Side-chain changes in a minibinder against urease accessory protein UreD

The binder covered a patch of urease accessory protein UreD from Micrococcales made up of a largely nonpolar N-terminal segment, a strand surface bearing arginines and aromatic rings, and a proline-rich loop. All structures and outcomes here reflect how a structure prediction model saw the interface, and none was measured in a laboratory.

Target sequence: MVSLPAILTPHAVTVRRLTGEGAHGPVHAGPVTLRRVRVEATTRLVRDRTGAETTSTARLFTRPEHGPVPPGSLVLLDEGTALERWATVISAAHQYTPPAPEHYDHALT

Starting binder, a helical protein of 79 residues: SSARRRRLARALRAFLEEFFRKMPGLERFAERVRKASDERLLALADELWRAMTRAQEKGLQLPEAIREHARRLEAILSQ

Backbone model:
């Protein structure tokens, strides 16, 4: 089994997964901390859920055992610092191209 | 801890050696990885991660994307 090396995934984030749509807009689950993830401050153009190009300013790489973090989910970045912010998942992709380790790649606002 | 870091570095070295051994046209880097310092392995792993994510964004084959990074790989391994 090929997995992400721990040395490349030193970060932790808090996520609130999108679970549905309620009478007053999106419904998110309670906060869950994901450990052994990788966060990169990377600006890139991505396509959102509607197919429109939008700008992403961060990426979150997670392991398969973390489970899905679907588009529309919230991710707390830089917790405890002056740069602390909630980002929204724009897109998520399952990536598995051996010999590269299996992972999920999330574009964040 | 430094003992934990050394354990992780040994695992990373083994992973990178096998990774390059399976990469057409880049097999020469496996020997370089075996001999490289632990500090260089982390830099190399970061560079390879960036190459892989670029390949995914551009729809390139992984060996092709990594070959685009070859000069940076050589520089990392030569320090």
């Amino acid at each position: 089994m090929v997995s992400l090396p721990a040395i490349l995934t030193p970060h932790a984030v808090t996520v609130r997964r999108l679970t549905g749509e309620g009478a007053h807009g999106p419904v998110h689950a309670g906060p869950v901390t994901l450990r052994r993830v990788r966060v990169e401050a990377t600006t890139r153009l991505v396509r959102d859920r509607t197919g429109a190009e939008t700008t992403s300013t961060a990426r979150l790489f997670t392991r398969p055992e973390h489970g899905p973090v679907p588009p529309g989910s919230l991710v707390l970045l830089d917790e405890g610092t002056a740069l602390e912010r909630w980002a929204t998942v724009i897109s998520a992709a399952h990536q598995y191209t051996p010999p590269a380790p299996e992972h999920y790649d999330h574009a964040l606002t | 801890s430094s003992a934990r870091r050394r354990r992780l570095a040994r695992a990373l070295r083994a992973f990178l050696e096998e990774f390059f051994r399976k990469m057409p046209g880049l097999e020469r880097f496996a020997e370089r990885v075996r001999k490289a310092s632990d500090e260089r392995l982390l830099a190399l792993a970061d560079e390879l991660w960036r190459a892989m994510t670029r390949a995914q964004e551009k729809g390139l084959q992984l060996p092709e994307a990594i070959r685009e990074h070859a000069r940076r790989l050589e520089a990392i391994l030569s320090q």

The binder's first helix lay against the N-terminal segment and the loop, while its third helix crossed the strands. Each mutant was made from, and compared with, the best design so far, called the baseline. All changes were in the binder.

With Trp49Phe, in the third helix, the modelled interface deteriorated sharply. The tryptophan had rested against target Leu4, Arg38, Phe61 and His103, spanning the N-terminal segment and the strands, and the mutant could not be placed reliably. Phenylalanine is also aromatic but smaller, so the site probably needed the breadth of the indole ring or its polar NH.

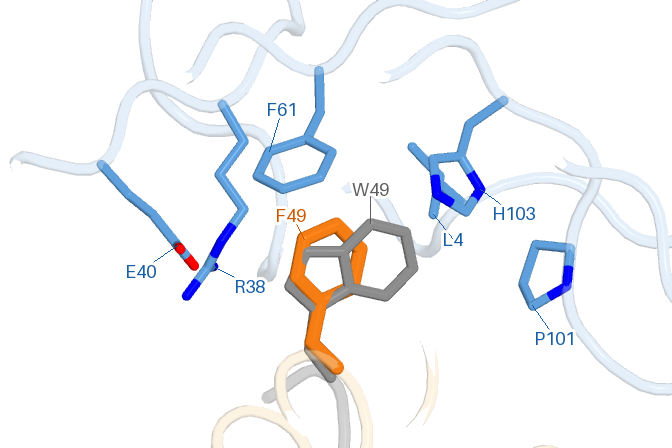
Trp49Phe, with the old side chain in gray, the new one in orange, and target residues including Leu4, Arg38, Phe61 and His103 in blue. Dashes in these pictures mark polar contacts in a single prediction; the text goes by what most predictions agree on, which may be fewer bonds.

Leu12Phe, in the first helix, left the modelled interface essentially unchanged and was not kept. Like the leucine, the ring lay against target Pro5 and Ile7. Elsewhere, new contacts included binder Trp49 with target Leu8, while binder Phe15 lost target Pro5 and Pro101. Such gains and losses may have cancelled out.

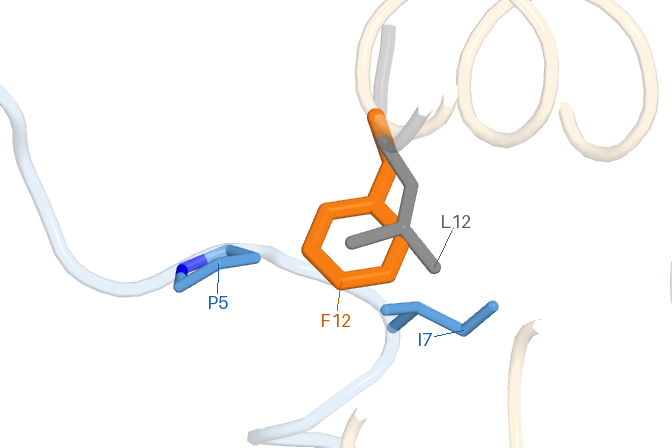
Leu12Phe beside target Pro5 and Ile7.

Phe19Asp, further along the first helix, made the modelled interface deteriorate severely. The phenylalanine had covered Pro99 and Ala100 in the target loop, and with aspartate no dependable arrangement emerged. A carboxylate is costly to remove from water, and these nonpolar side chains presumably offered nothing in return.

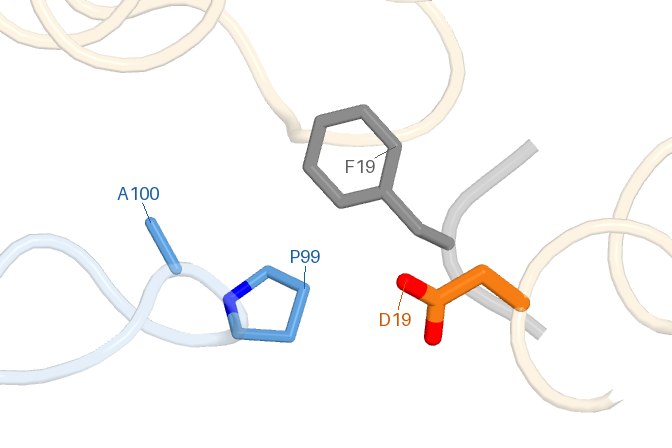
Phe19Asp next to target Pro99 and Ala100.

For Trp49Lys + Thr53Ser + Gln56Leu + His69Phe, the modelled interface deteriorated greatly. In the baseline, Trp49 was accompanied along the third helix by Thr53, against target Arg59 and Phe61, and by Gln56, against target Gln95. Binder His69, in the fourth helix, had no lasting contact. The mutant's position on the target was uncertain, and this result alone could not single out a cause.

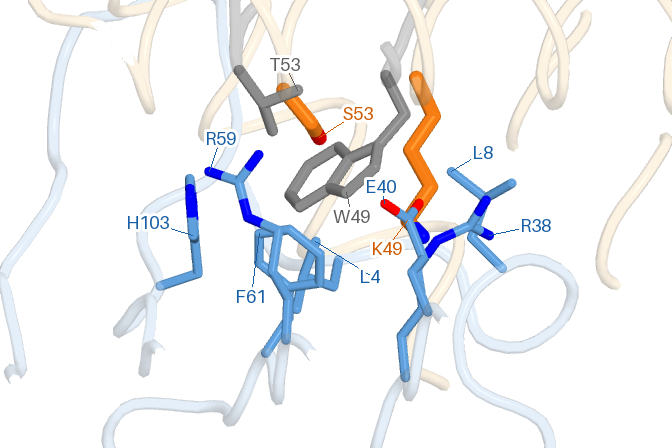
Trp49Lys and Thr53Ser overlaid on the baseline pose, near target Leu4, Arg38, Arg59 and Phe61.

When Trp49Lys was made alone, the modelled interface again deteriorated greatly. The binder had no reliable placement, so this change was enough to reproduce the preceding result. Lysine lacks a broad, flat face, and it would probably bring a positive charge close to target Arg38.

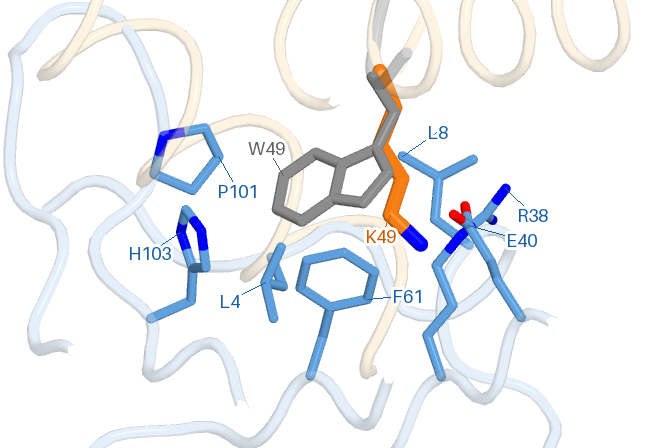
Trp49Lys overlaid on the baseline pose, among target Leu4, Arg38, Phe61 and His103.

Leu12Tyr + Ala45Tyr + Thr53Tyr brought a large deterioration of the modelled interface. Binder Leu12 had met target Pro5 and Ile7, binder Ala45 had met target Leu8, and binder Thr53 had met target Arg59 and Phe61. No convincing complex was predicted with the tyrosines. Crowding was a plausible cause, especially where small third-helix residues gave way to large rings, but the changes were not tested separately.

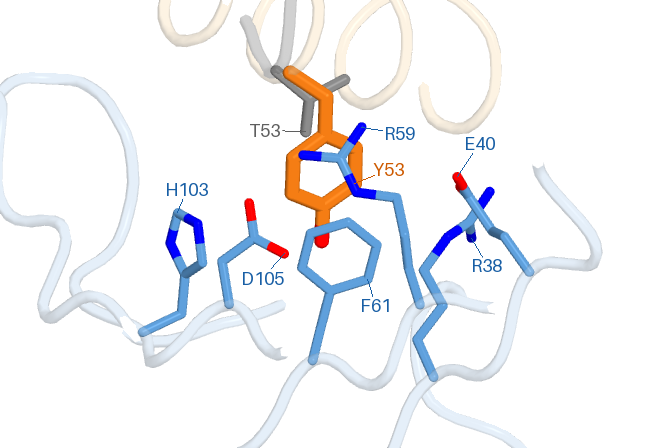
Thr53Tyr superimposed on the baseline pose, with target Glu40, Arg59, Phe61 and His103.

The modelled interface of Phe19Leu + Arg50His + Met52Tyr deteriorated markedly. Binder Phe19 had covered the target loop and binder Met52 had touched target Ala100 and His103, whereas binder Arg50 had no steady partner. The mutant could not be positioned with confidence. A rigid tyrosine may have fitted poorly in place of a flexible methionine, although either other change could have contributed.

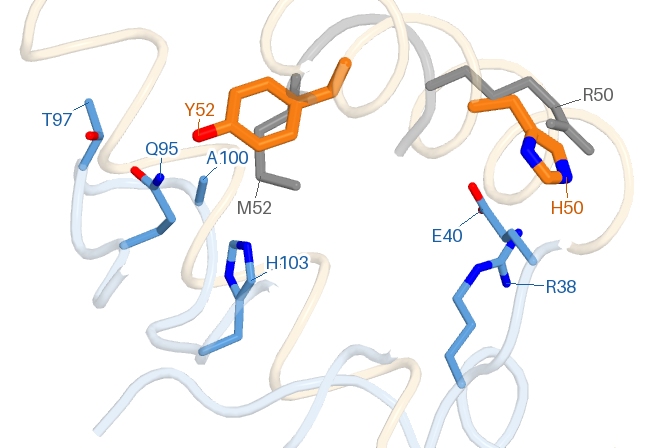
Met52Tyr and Arg50His superimposed on the baseline pose, with target Arg38, Glu40, Ala100 and His103.

With Ala11Glu, in the first helix, the modelled interface improved, and this mutant became the baseline. The alanine had made no consistent contact, while the longer glutamate just reached target Pro5 and Ala6. It may have extended the edge of the interface while leaving its charge exposed to water, though so light a contact explained the gain only in part.

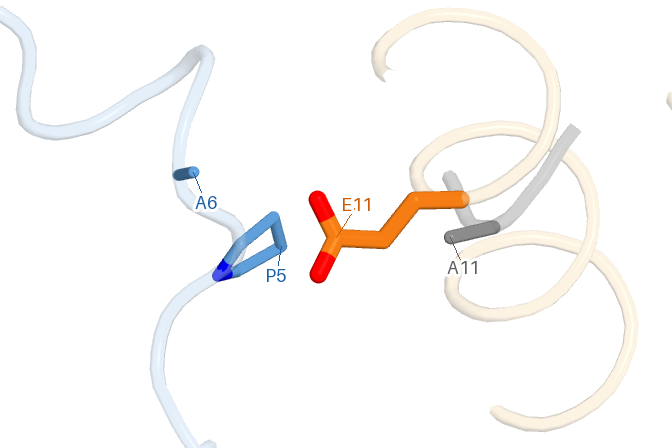
Ala11Glu beside target Pro5 and Ala6.

Phe19Ile + His69Leu + Arg72Lys improved the modelled interface, and all three changes were carried forward. Binder Ile19 kept the contact with target Pro99 but gave up Ala100, and fourth-helix positions 69 and 72 had no steady contact before or after. Binder Trp49 gained target Leu8 and binder Leu62 gained target Thr97, while binder Ala45 and Gln56 lost target Leu8 and Gln95, respectively. No single change could be credited. Taken with the aspartate result, however, this suggested that position 19 suited a nonpolar side chain without requiring a ring.

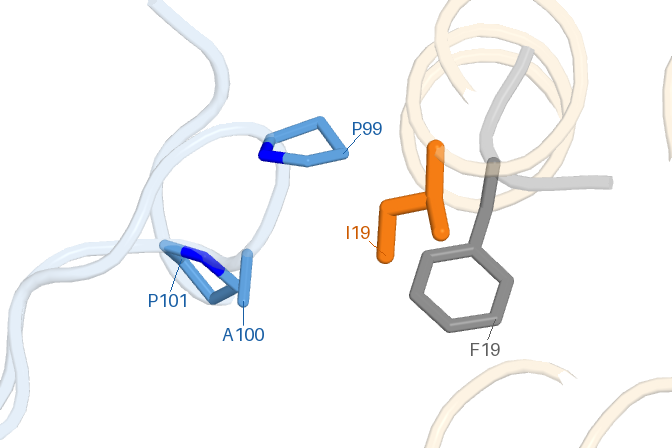
Phe19Ile next to target Pro99, Ala100 and Pro101.

Trp49Phe was repeated on this baseline, and the modelled interface deteriorated steeply. This time the contacts could be compared. The phenylalanine retained target Leu4, Leu8, Arg38 and Phe61 but lost the tryptophan's contact with target His103. That supported the inference that a single ring was too small to span the site.

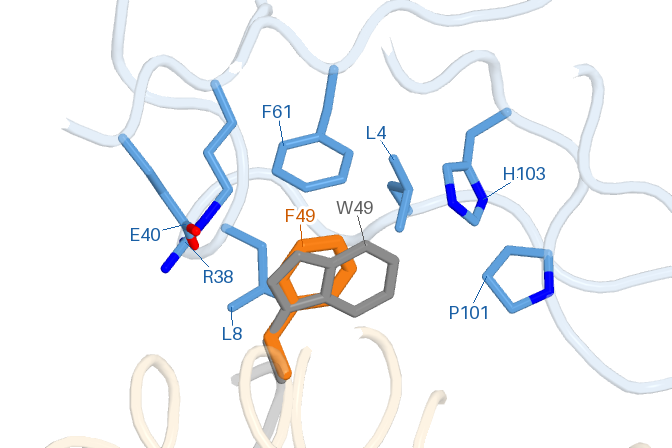
Trp49Phe among target Leu4, Leu8, Arg38, Phe61 and His103.

After Asp46Gln, in the third helix, the modelled interface deteriorated heavily. The aspartate had formed a salt bridge with target Arg38, and the mutant had no trustworthy placement. Glutamine can form hydrogen bonds but carries no negative charge. Because the same arginine also lay against binder Trp49, the salt bridge may have helped hold it in position for the ring.

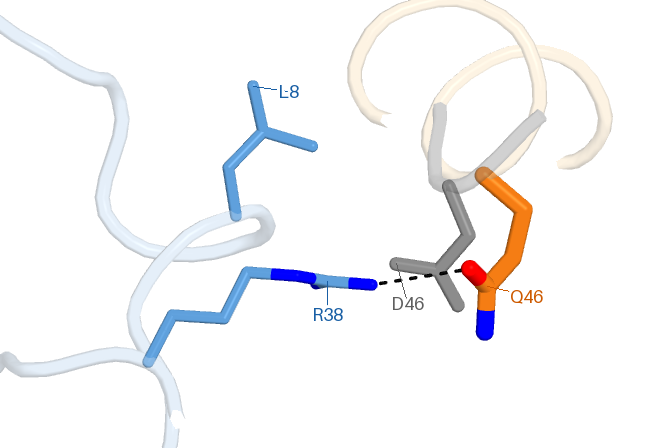
Asp46Gln near target Leu8 and Arg38.

Lys22Leu + Trp49Ala + Thr53Asp caused the modelled interface to deteriorate badly. Binder Lys22 had rested on target Pro99 and binder Thr53 on target Phe61, and the mutant's contacts could not be assigned reliably. Alanine removed the entire indole at position 49, which seemed the likeliest cause given the earlier single changes there. The effects of the other two changes remained unresolved.

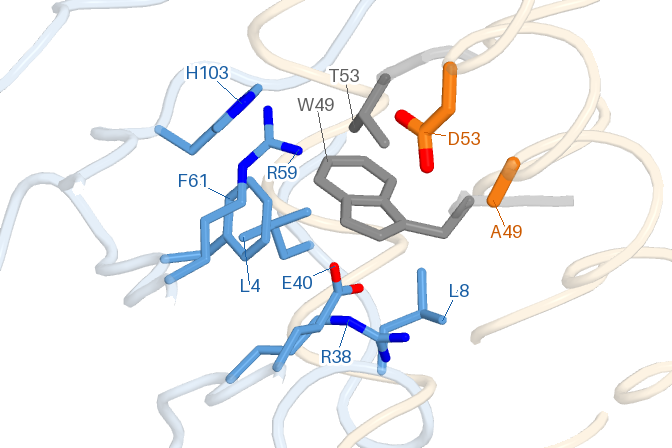
Trp49Ala and Thr53Asp laid over the baseline pose, with target Arg38, Arg59, Phe61 and His103.

In the Leu8Met + Glu18Met + Arg50Lys mutant, the modelled interface deteriorated by a wide margin. In the binder's first helix, Met8 kept the leucine's contacts with target Ala6 and Ile7, and Met18 kept target Val2 while adding Pro99. Binder Arg50 had been close to the similarly charged target Arg38, whereas the lysine only grazed target Arg38 and Glu40. These contacts did not explain the loss.

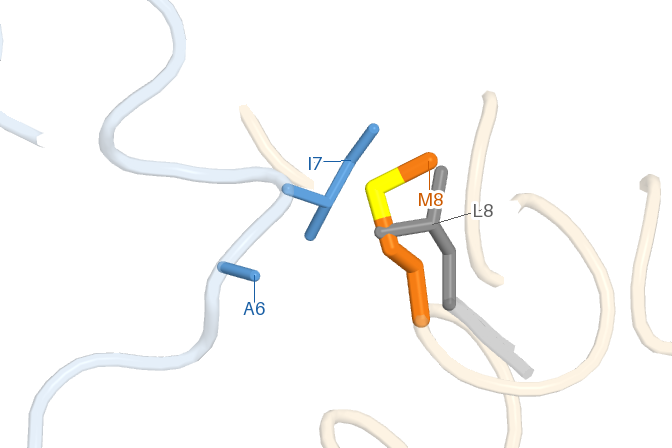
Binder Leu8Met beside target Ala6 and Ile7.

Leu62Val, in the fourth helix, improved the modelled interface and entered the baseline. The leucine had touched target Thr97 and Ala100, and the valine touched only Thr97. The shorter, still nonpolar side chain may have let the helix settle more comfortably against the loop, so a lost contact did not necessarily mean a poorer fit.

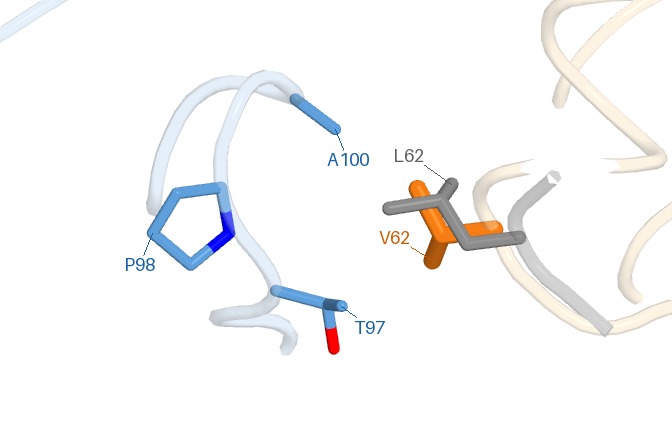
Leu62Val next to target Thr97, Pro98 and Ala100.

With Leu8Ile + Trp49Pro + Thr53Val + Val62Met, the modelled interface deteriorated drastically. Binder Trp49 had by then been touching target Pro101 as well as its earlier partners. Binder Leu8 had met the target's N-terminal segment, Thr53 its strands and Val62 its loop. The prediction gave no credible position for the mutant. Proline both removed the indole and probably disturbed the third helix, although its effect was not isolated.

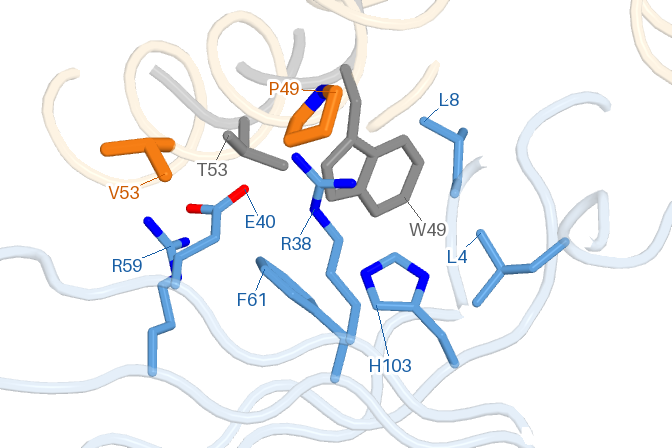
Trp49Pro and Thr53Val laid over the baseline pose, with target Leu4, Arg38, Phe61 and His103.

Arg4Glu + Leu8Gln + Arg10Ala + Leu12Phe, all in the first helix, improved the modelled interface and were kept. Binder Phe12 covered target Pro5 and Ile7, where the baseline leucine had reached only Ile7. Binder Gln8 merely brushed target Ile7, giving up the leucine's packing against target Ala6 and Ile7. Positions 4 and 10 had no steady contact before or after, but losing their arginines made the binder less positive, which may have suited an arginine-bearing patch. Since Leu12Phe alone had been neutral on the starting design, the gain could not be assigned to the ring.

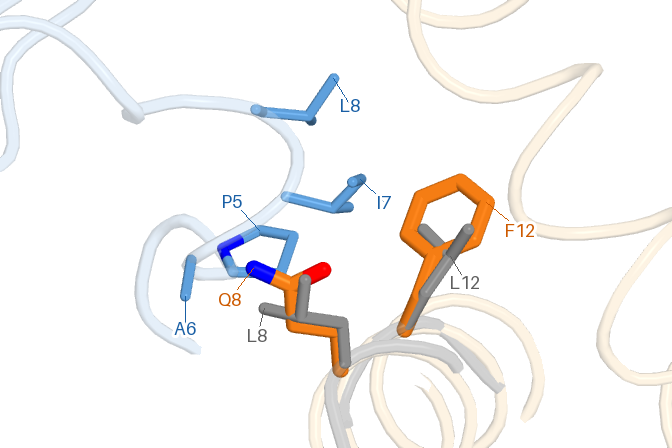
Binder Leu12Phe and Leu8Gln beside target Pro5, Ala6, Ile7 and Leu8.

This mutant was the best design overall, carrying Arg4Glu + Leu8Gln + Arg10Ala + Ala11Glu + Leu12Phe + Phe19Ile + Leu62Val + His69Leu + Arg72Lys. Its modelled interface had improved greatly over the start and was predicted with confidence.

Final binder sequence: SSAERRRQAAEFRAFLEEIFRKMPGLERFAERVRKASDERLLALADELWRAMTRAQEKGLQVPEAIRELARKLEAILSQ

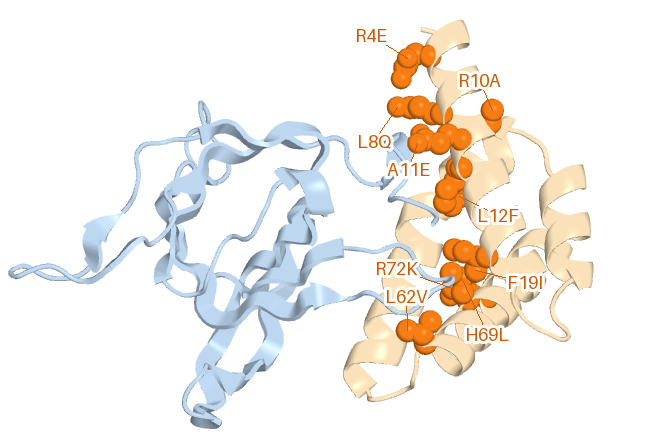
The whole final complex, with the target in pale blue, the binder in pale orange and the side chains that differ from the start as orange spheres.

The predictions favored a binder anchored by tryptophan at position 49, which in the final design touched target Leu4, Leu8, Arg38, Phe61, Pro101 and His103. They also favored a negative charge at position 46, paired with target Arg38. On the same helix, binder Glu57 formed salt bridges with target Arg44 and Arg59 but was never varied, and the small Thr53, against target Phe61, was changed only in combinations.

Around this anchor, the favored contacts were mostly nonpolar. Binder Phe12, Phe15, Leu42 and Ala45 covered the N-terminal segment, with Glu11 at the edge hydrogen-bonding to the backbone of target Ala6. Binder Lys22, Met23 and Ile66 lay against target Pro99, and a compact valine was preferred to leucine at position 62, beside target Thr97. Isoleucine was accepted at position 19, although it had no steady contact in the final model. The predictions argued against replacing Trp49 even with phenylalanine, neutralizing Asp46, or placing an acidic side chain at position 19, and, with less certainty about the cause, against adding bulky rings along the contact face of the third helix.